# Side-chain swaps in an antibody against a FeoA-like protein

The target is a ferrous iron transporter FeoA-like domain-containing protein from the Bacteroidota/Chlorobiota group.

Target sequence (residues named without a prefix): MIVPLTTTKIGEQVRVSCLNCTSEDTCRLQELGCVEGATGTVVSNQKNIILQVGECRLAITHPLAMNILVEPVSKKK

Starting antibody Fv (heavy chain H: and light chain L:, each numbered sequentially): VH: QVQLQQWGAGLLKPSETLSLTCAVYGGSGRMQLSSWIRQPPGKGLEWIGEINQSGSTLYNPSLKSRVTMSVDTSKNQFSLKVSSVTAADTAVYFCARFDADKGQNFVWGKGTTVTVSS VL: QSVLTQPPSASGTPGQRVSISCSGSSSNIEWTGVWWYQQLPGTAPKLLIFVNNKRPSGVPDRFSGSKSGTSASLAISGLRSEDEADYYCAAGDLTLDAYVFGTGTKVTVL

A model of the two together, with the target as the first chain:
């Protein structure tokens, strides 16, 4: 199930599935570590979405995050 | 098969408060992002705002001072209020919700016609 | 002042390709994704394209989207009479911290 990042809950683990790969717009997200295949945890979904990827927390506004497609990651073990 | 049903008063006098409710039936059971959009007669679409399941809102800056959205998760409903209405608020009002289970689609209600008399 | 500008109309004959432009800015189309909606007469809008060029399930592949810089385009190939509708682009705007709709384009099938 692939969804916009704006629709996620606090605490969800997600894998980035699509970053609008047809333009240079994805370069800014990729430089911040938000590349396709990256996994992260949704720390907050208030005015901004706070996504933790590795050691970093990325603050993403809702108008931008609506175009970041993610897949909830099933927990294992 | 998400379905939206919307209701509210359709005829208002100036200075009254517009109040609309949208109920969500079926789908994933995750009410994650809900929106209101309006369309004045013969004109284009205008985004009013959105609300997520935590109650966090984002509003059109031109309407923000008069708009309040709320969510009732126990009833799977979300609502719009627009205070101090004028003739400029006459429009068809649509609710909409994202439906992840049906292939990345925003599902729209059928609309509610709201007329503000002069 | 509209944030996203579209031509007010476009037309074609059955089987032709019609393109609709959506002109934005560095605050929206350049850095966010473009969504396209079809509104048949008397109905609610229906999503045609999300995130620039992706189609929801059930949308025919004769509808396609693209974006370049601050502009986007919706193309309808193999135009059919049922494609006669209003079409709106939409995008997030990073300066307004909001979503915006384009001015709308009425497509007429001749």

All structures and binding effects described here are computed predictions, not measurements.

## Trial 1: What does L:D93G do?

L:D93, in CDR-L3, only grazes target P63. Glycine removes its acidic side chain.

Result: The swap is predicted to be damaging, so the starting Fv remains the working design. The variant has no reliable pose. So faint a contact hardly explains the loss, but glycine may loosen the loop.

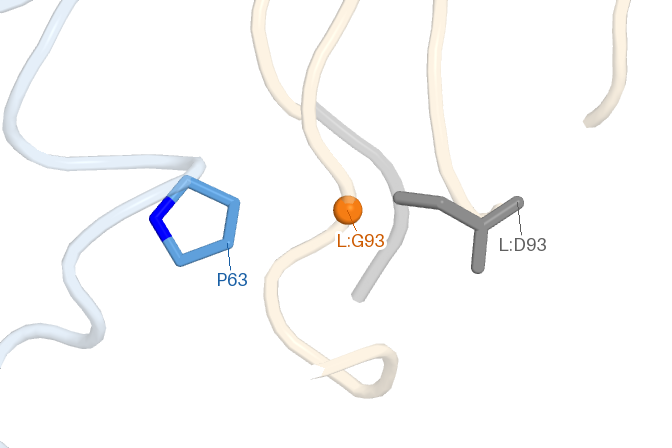
L:D93G near target P63, with the variant laid onto the earlier pose, the old side chain in gray, the new residue in orange and the target in blue. Dashes in these pictures mark polar contacts in a single prediction; only those that persist from model to model count as bonds in the text.

## Trial 2: How does H:S56M fare?

In CDR-H2, H:S56 rests against target Q46 and hydrogen-bonds to its backbone. Methionine is longer and has no hydroxyl.

Result: Methionine is predicted to be tolerated, and without a gain the working design keeps serine. H:M56 still lies against Q46 but loses the hydrogen bond, suggesting that this bond is dispensable.

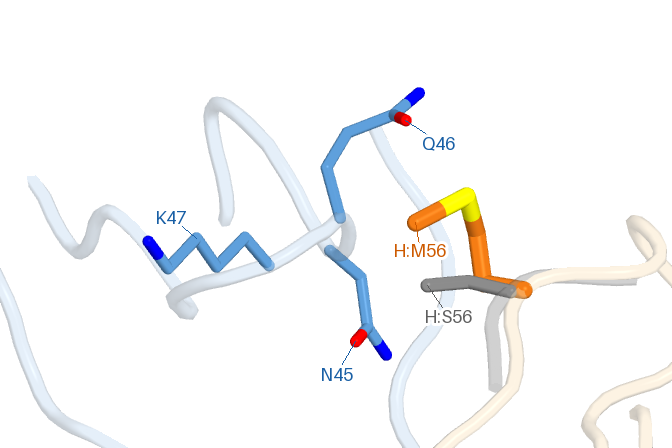
H:S56M beside target N45, Q46 and K47.

## Trial 3: What happens with H:M31H?

H:M31, in CDR-H1, has no consistent contact with the target. Histidine replaces its flexible chain with a polar ring.

Result: This swap is predicted to be advantageous and enters the working design. H:H31 nestles among V3, T7, T8, E12 and P72 and hydrogen-bonds to E12. Elsewhere, L:W31 trades R28 for T22, and H:F106 leaves M66. A more compact residue may suit this spot better than methionine, though the new contacts need not be the cause.

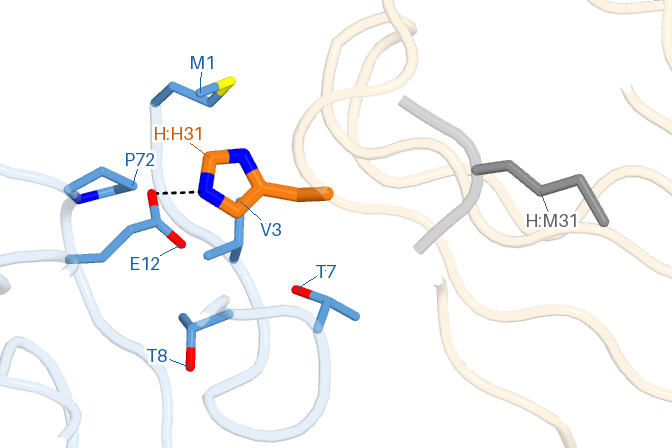
H:M31H among target V3, T7, T8, E12 and P72, with the old binder laid onto the new pose.

## Trial 4: What is the effect of L:G33R?

The backbone of L:G33, in CDR-L1, hydrogen-bonds to N67 on a target helix. Arginine adds a long, charged side chain where there is none.

Result: The change is predicted to be severely damaging, and glycine stays. No trustworthy pose emerges, so the reason is uncertain, but there may be too little room beside the helix.

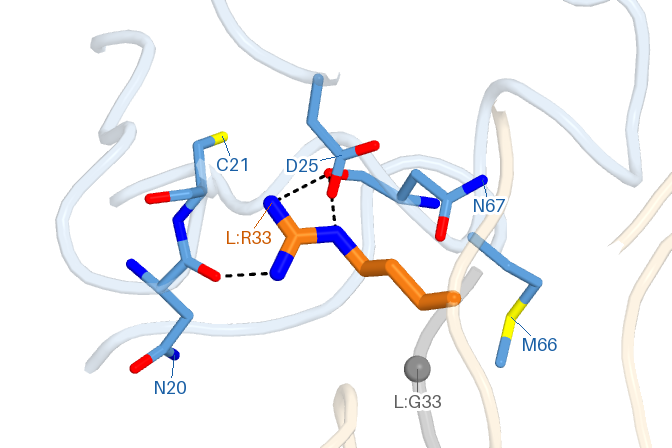
L:G33R with target N20, D25, M66 and N67.

## Trial 5: How does the design respond to H:E50A?

H:E50, in CDR-H2, hydrogen-bonds to target H62. Alanine cuts it back to a methyl group.

Result: Alanine is predicted to be highly damaging and is discarded. The variant cannot be placed on the target with confidence. The carboxylate's bond to H62 probably helps anchor the complex.

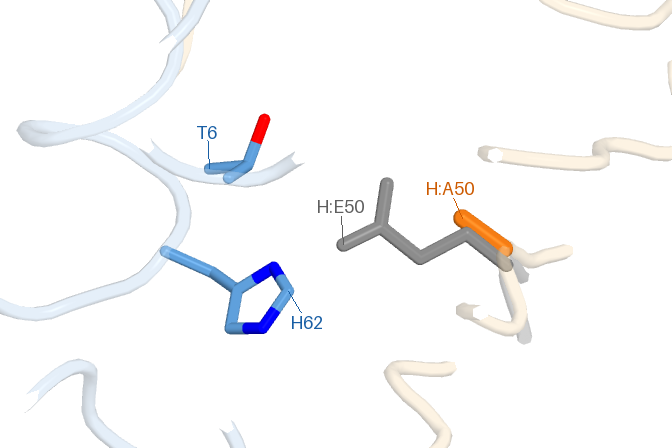
H:E50A with target T6 and H62.

## Trial 6: What comes of L:W31R?

In the working design, L:W31 of CDR-L1 leans on target T22. The swap exchanges an aromatic ring for a positive charge.

Result: Arginine is predicted to be strongly advantageous and joins H:M31H in the working design. L:R31 lies against S23 and forms a salt bridge with D25, so charge pairing is the likely benefit. Meanwhile, H:R30 exchanges a like-charge encounter with K9 for a backbone hydrogen bond to it, and L:G33 loses its bond to N67.

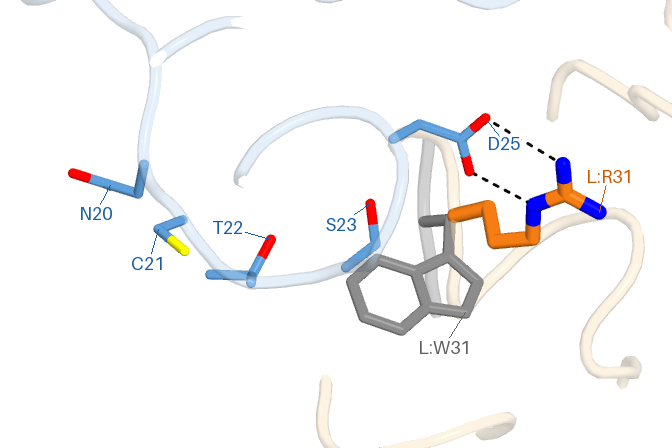
L:W31R beside target T22, S23 and D25.

## Trial 7: What does L:E30G change?

The neighboring CDR-L1 residue, L:E30, only brushes target T22 and S23. Glycine takes away its negative charge.

Result: The swap is predicted to be tolerated and is not carried forward. Glycine brushes the same residues, while H:R30 loses its backbone bond to K9. The glutamate seems to contribute little.

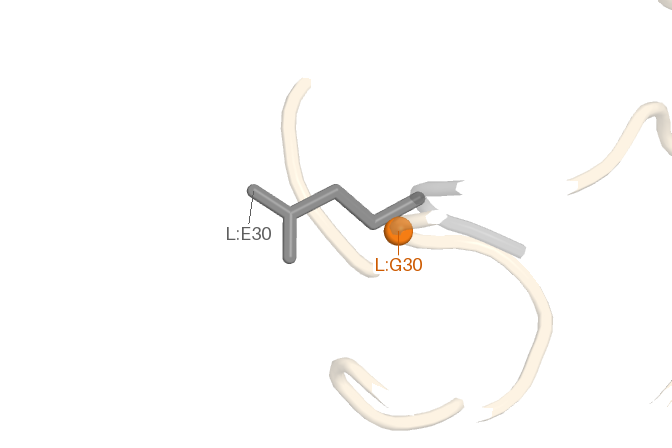
L:E30G, with no target residue close enough to be drawn.

## Trial 8: How does H:H31V compare?

H:H31 contacts target V3, T7, T8, E12 and P72, with a hydrogen bond to E12. Valine is smaller, branched and nonpolar.

Result: Valine is predicted to be tolerated, and histidine stays. H:V31 makes no lasting target contact. Nearby, H:R30 trades its bond to K9 for a salt bridge with E12, H:F98 takes over V3 from H:A100, and H:S56 bonds to the Q46 backbone. These shifts may compensate, or the earlier gain may owe more to removing methionine than to adding histidine.

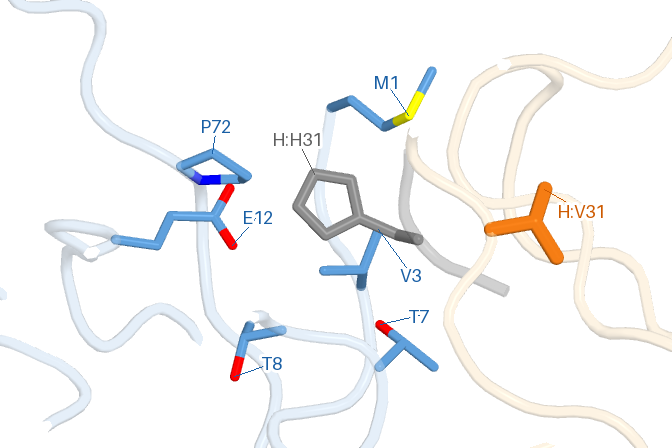
H:H31V among target V3, T7, T8, E12 and P72.

## Trial 9: What follows from H:R30N?

H:R30, in CDR-H1, makes a backbone hydrogen bond to target K9. Asparagine is shorter and uncharged.

Result: Predicted binding hardly moves, so the swap is tolerated but not adopted. H:N30 also hydrogen-bonds to K9, and a positive charge appears unnecessary here.

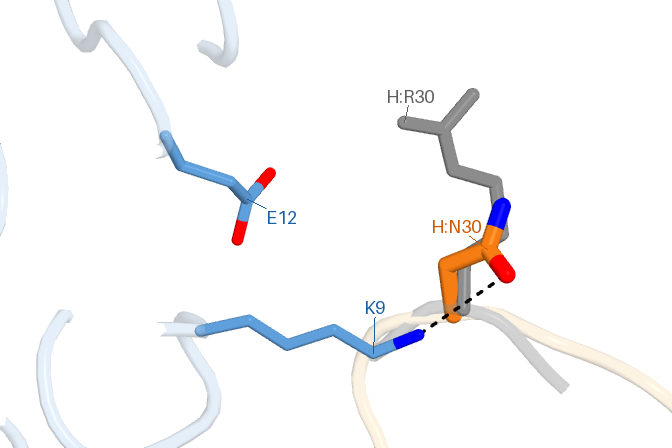
H:R30N near target K9 and E12.

## Trial 10: What does L:V51I do?

L:V51, in CDR-L2, sits against target N67 and L69. Isoleucine adds one carbon.

Result: The extra bulk is predicted to be tolerated, and valine remains. L:I51 keeps the same partners, as might be expected of so similar a residue. Elsewhere, contacts form with T7, Q46 and M1, while H:L33 leaves M66, L:R31 leaves S23 and L:W35 loses its bond to N67. These changes may balance out.

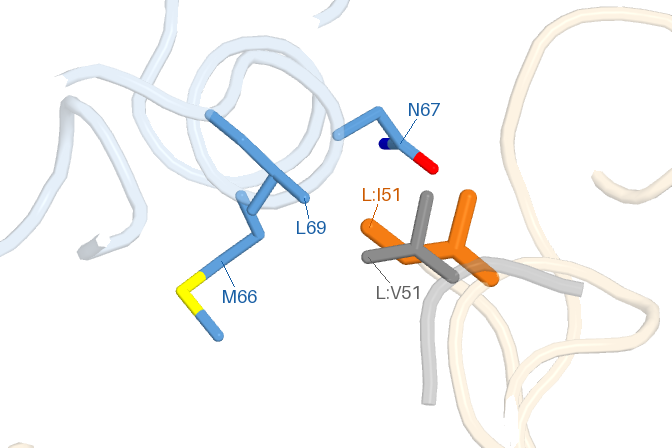
L:V51I beside target M66, N67 and L69.

## Trial 11: How does H:Q53W fare?

H:Q53, in CDR-H2, just reaches target K9. Tryptophan brings a broad aromatic surface.

Result: Tryptophan is predicted to be tolerated, leaving the working design unchanged. It settles against K9, while H:R30 loses its bond to that lysine. H:L33 gains T7, H:F106 regains M66, and V3 passes from H:A100 to H:F98. Extra packing around a flexible lysine may be worth little.

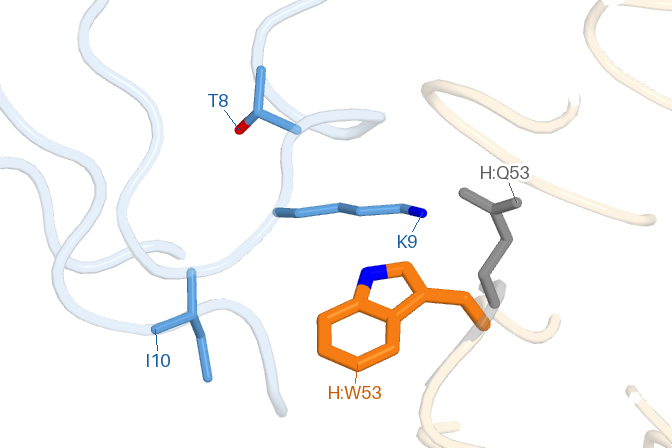
H:Q53W near target T8, K9 and I10.

## Trial 12: What happens with H:Q104V?

In CDR-H3, H:Q104 hydrogen-bonds to the backbone of target I2. Valine has a short hydrocarbon side chain.

Result: The swap is predicted to be advantageous and is added to the working design. H:V104 only skims I2 and P4. Elsewhere, H:L33 picks up T7, H:S56 bonds to the Q46 backbone, and H:A100 leaves V3. Valine's own contacts do not explain the gain, though a smaller residue may let the heavy chain sit more comfortably.

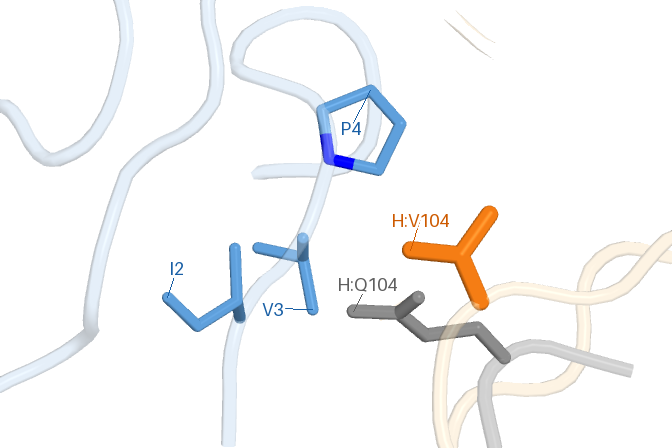
H:Q104V beside target I2, V3 and P4.

## Trial 13: What is the effect of H:S54Q?

H:S54, in CDR-H2, lightly touches target N45 and Q46. Glutamine is also polar but reaches farther.

Result: Glutamine is predicted to be tolerated and is not kept. It grazes K9 instead, suggesting a peripheral position where neither residue does much.

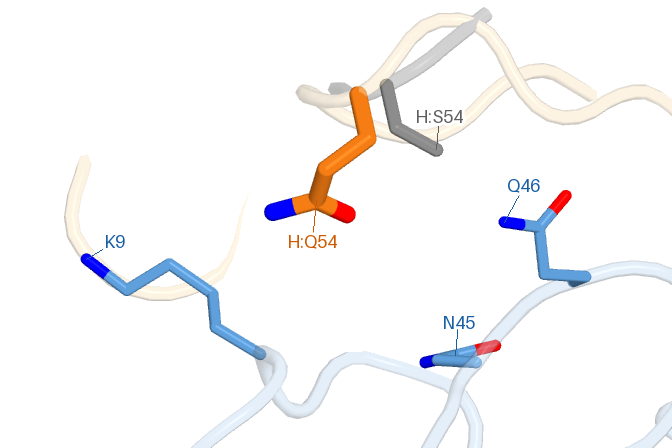
H:S54Q with target K9, N45 and Q46.

## Trial 14: What comes of L:Y99Q?

L:Y99, in CDR-L3, lies against target P63 and M66 and hydrogen-bonds to the H62 backbone. Glutamine has a polar tip but no ring.

Result: This change is predicted to be damaging, so tyrosine stays. L:Q99 scarcely reaches P63 and M66, and the backbone bond is gone. H:E50 also loses its bond to H62, and H:L33 leaves T7. The ring probably both covers the helix and supports neighboring contacts.

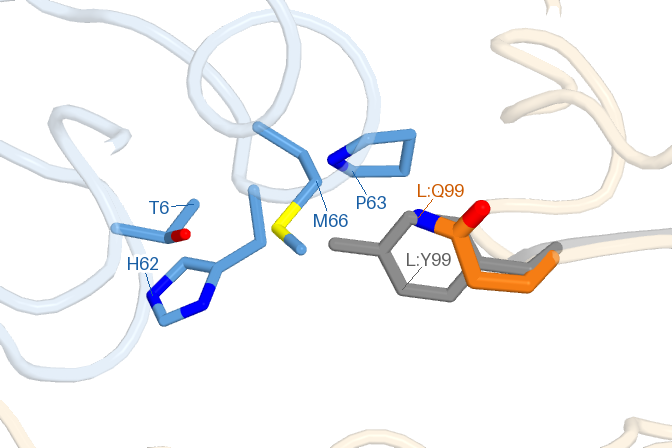
L:Y99Q with target T6, H62, P63 and M66.

## Trial 15: How does H:R30P compare?

In the current working design, H:R30 makes only glancing contact with target K9. Proline removes the charge and constrains the CDR-H1 backbone.

Result: Proline is predicted to be tolerated, and arginine is retained. H:P30 rests against K9. Together with the asparagine variant, this points to a permissive position.

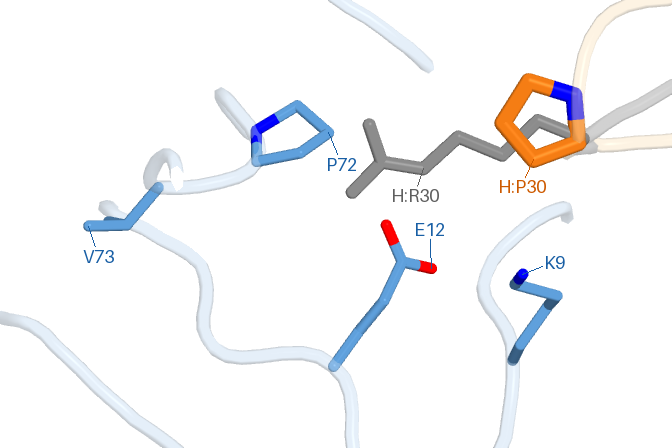
H:R30P near target K9, E12, P72 and V73.

## Trial 16: What does L:G33L do?

L:G33 now sits at the very edge of contact with target N67. Leucine adds an uncharged, branched side chain to CDR-L1.

Result: Leucine is predicted to be severely damaging and is dropped. L:L33 presses on N67 and L69 and makes a backbone hydrogen bond to N67, while L:T32 reaches N67 and L:D97 reaches P63. However, L:W35 loses both M66 and its bond to N67, and L:V51 loses N67 too. Since arginine also fares badly, bulk that displaces neighbors is a likelier cause than charge.

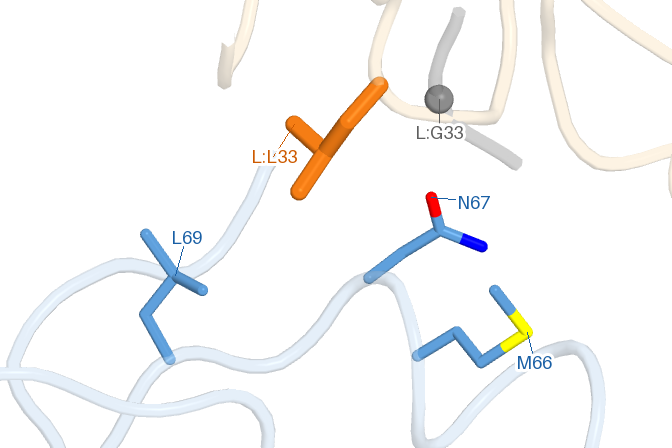
L:G33L beside target M66, N67 and L69.

## The best design and what the predictions favor

The top-ranked design carries H:M31H, L:W31R and H:Q104V. It is predicted to bind far better than the start, with a confidently modelled interface.

Final sequence: VH: QVQLQQWGAGLLKPSETLSLTCAVYGGSGRHQLSSWIRQPPGKGLEWIGEINQSGSTLYNPSLKSRVTMSVDTSKNQFSLKVSSVTAADTAVYFCARFDADKGVNFVWGKGTTVTVSS VL: QSVLTQPPSASGTPGQRVSISCSGSSSNIERTGVWWYQQLPGTAPKLLIFVNNKRPSGVPDRFSGSKSGTSASLAISGLRSEDEADYYCAAGDLTLDAYVFGTGTKVTVL

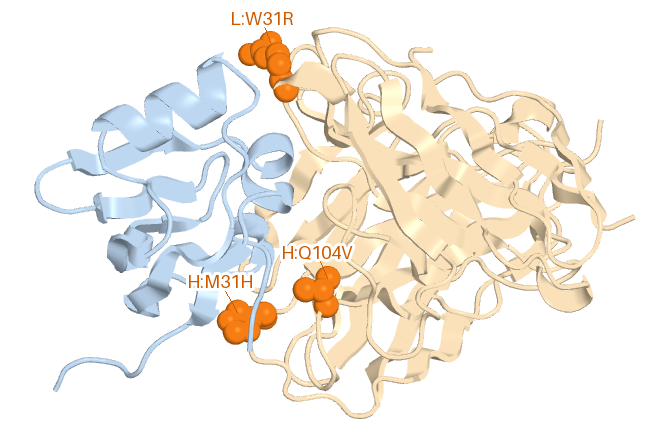
The final complex, with the target in pale blue, the binder in pale orange and side chains that differ from the start as orange spheres.

The predictions favor a binder that fits closely against the target's helical stretch from H62 to N67. They favor glutamate at H:50 to bond with H62, and tyrosine at L:99 to cover P63 and M66. Around these, H:L33, H:L58, H:F106, L:W35 and L:L94 supply nonpolar packing, although none is tested by a swap. Either valine or isoleucine at L:51 suits N67 and L69.

Beyond that stretch, the preferred residues are arginine at L:31, opposite D25, and valine over glutamine at H:104, near the target's N terminus. At H:31, histidine ranks above methionine, and valine does about as well. H:30, H:53, H:54, H:56 and L:30 accept the swaps tried without predicted benefit.

The predictions argue against trimming H:E50, removing the ring of L:Y99, putting glycine at L:93, or replacing L:G33 with a bulky residue, even one that makes new contacts of its own.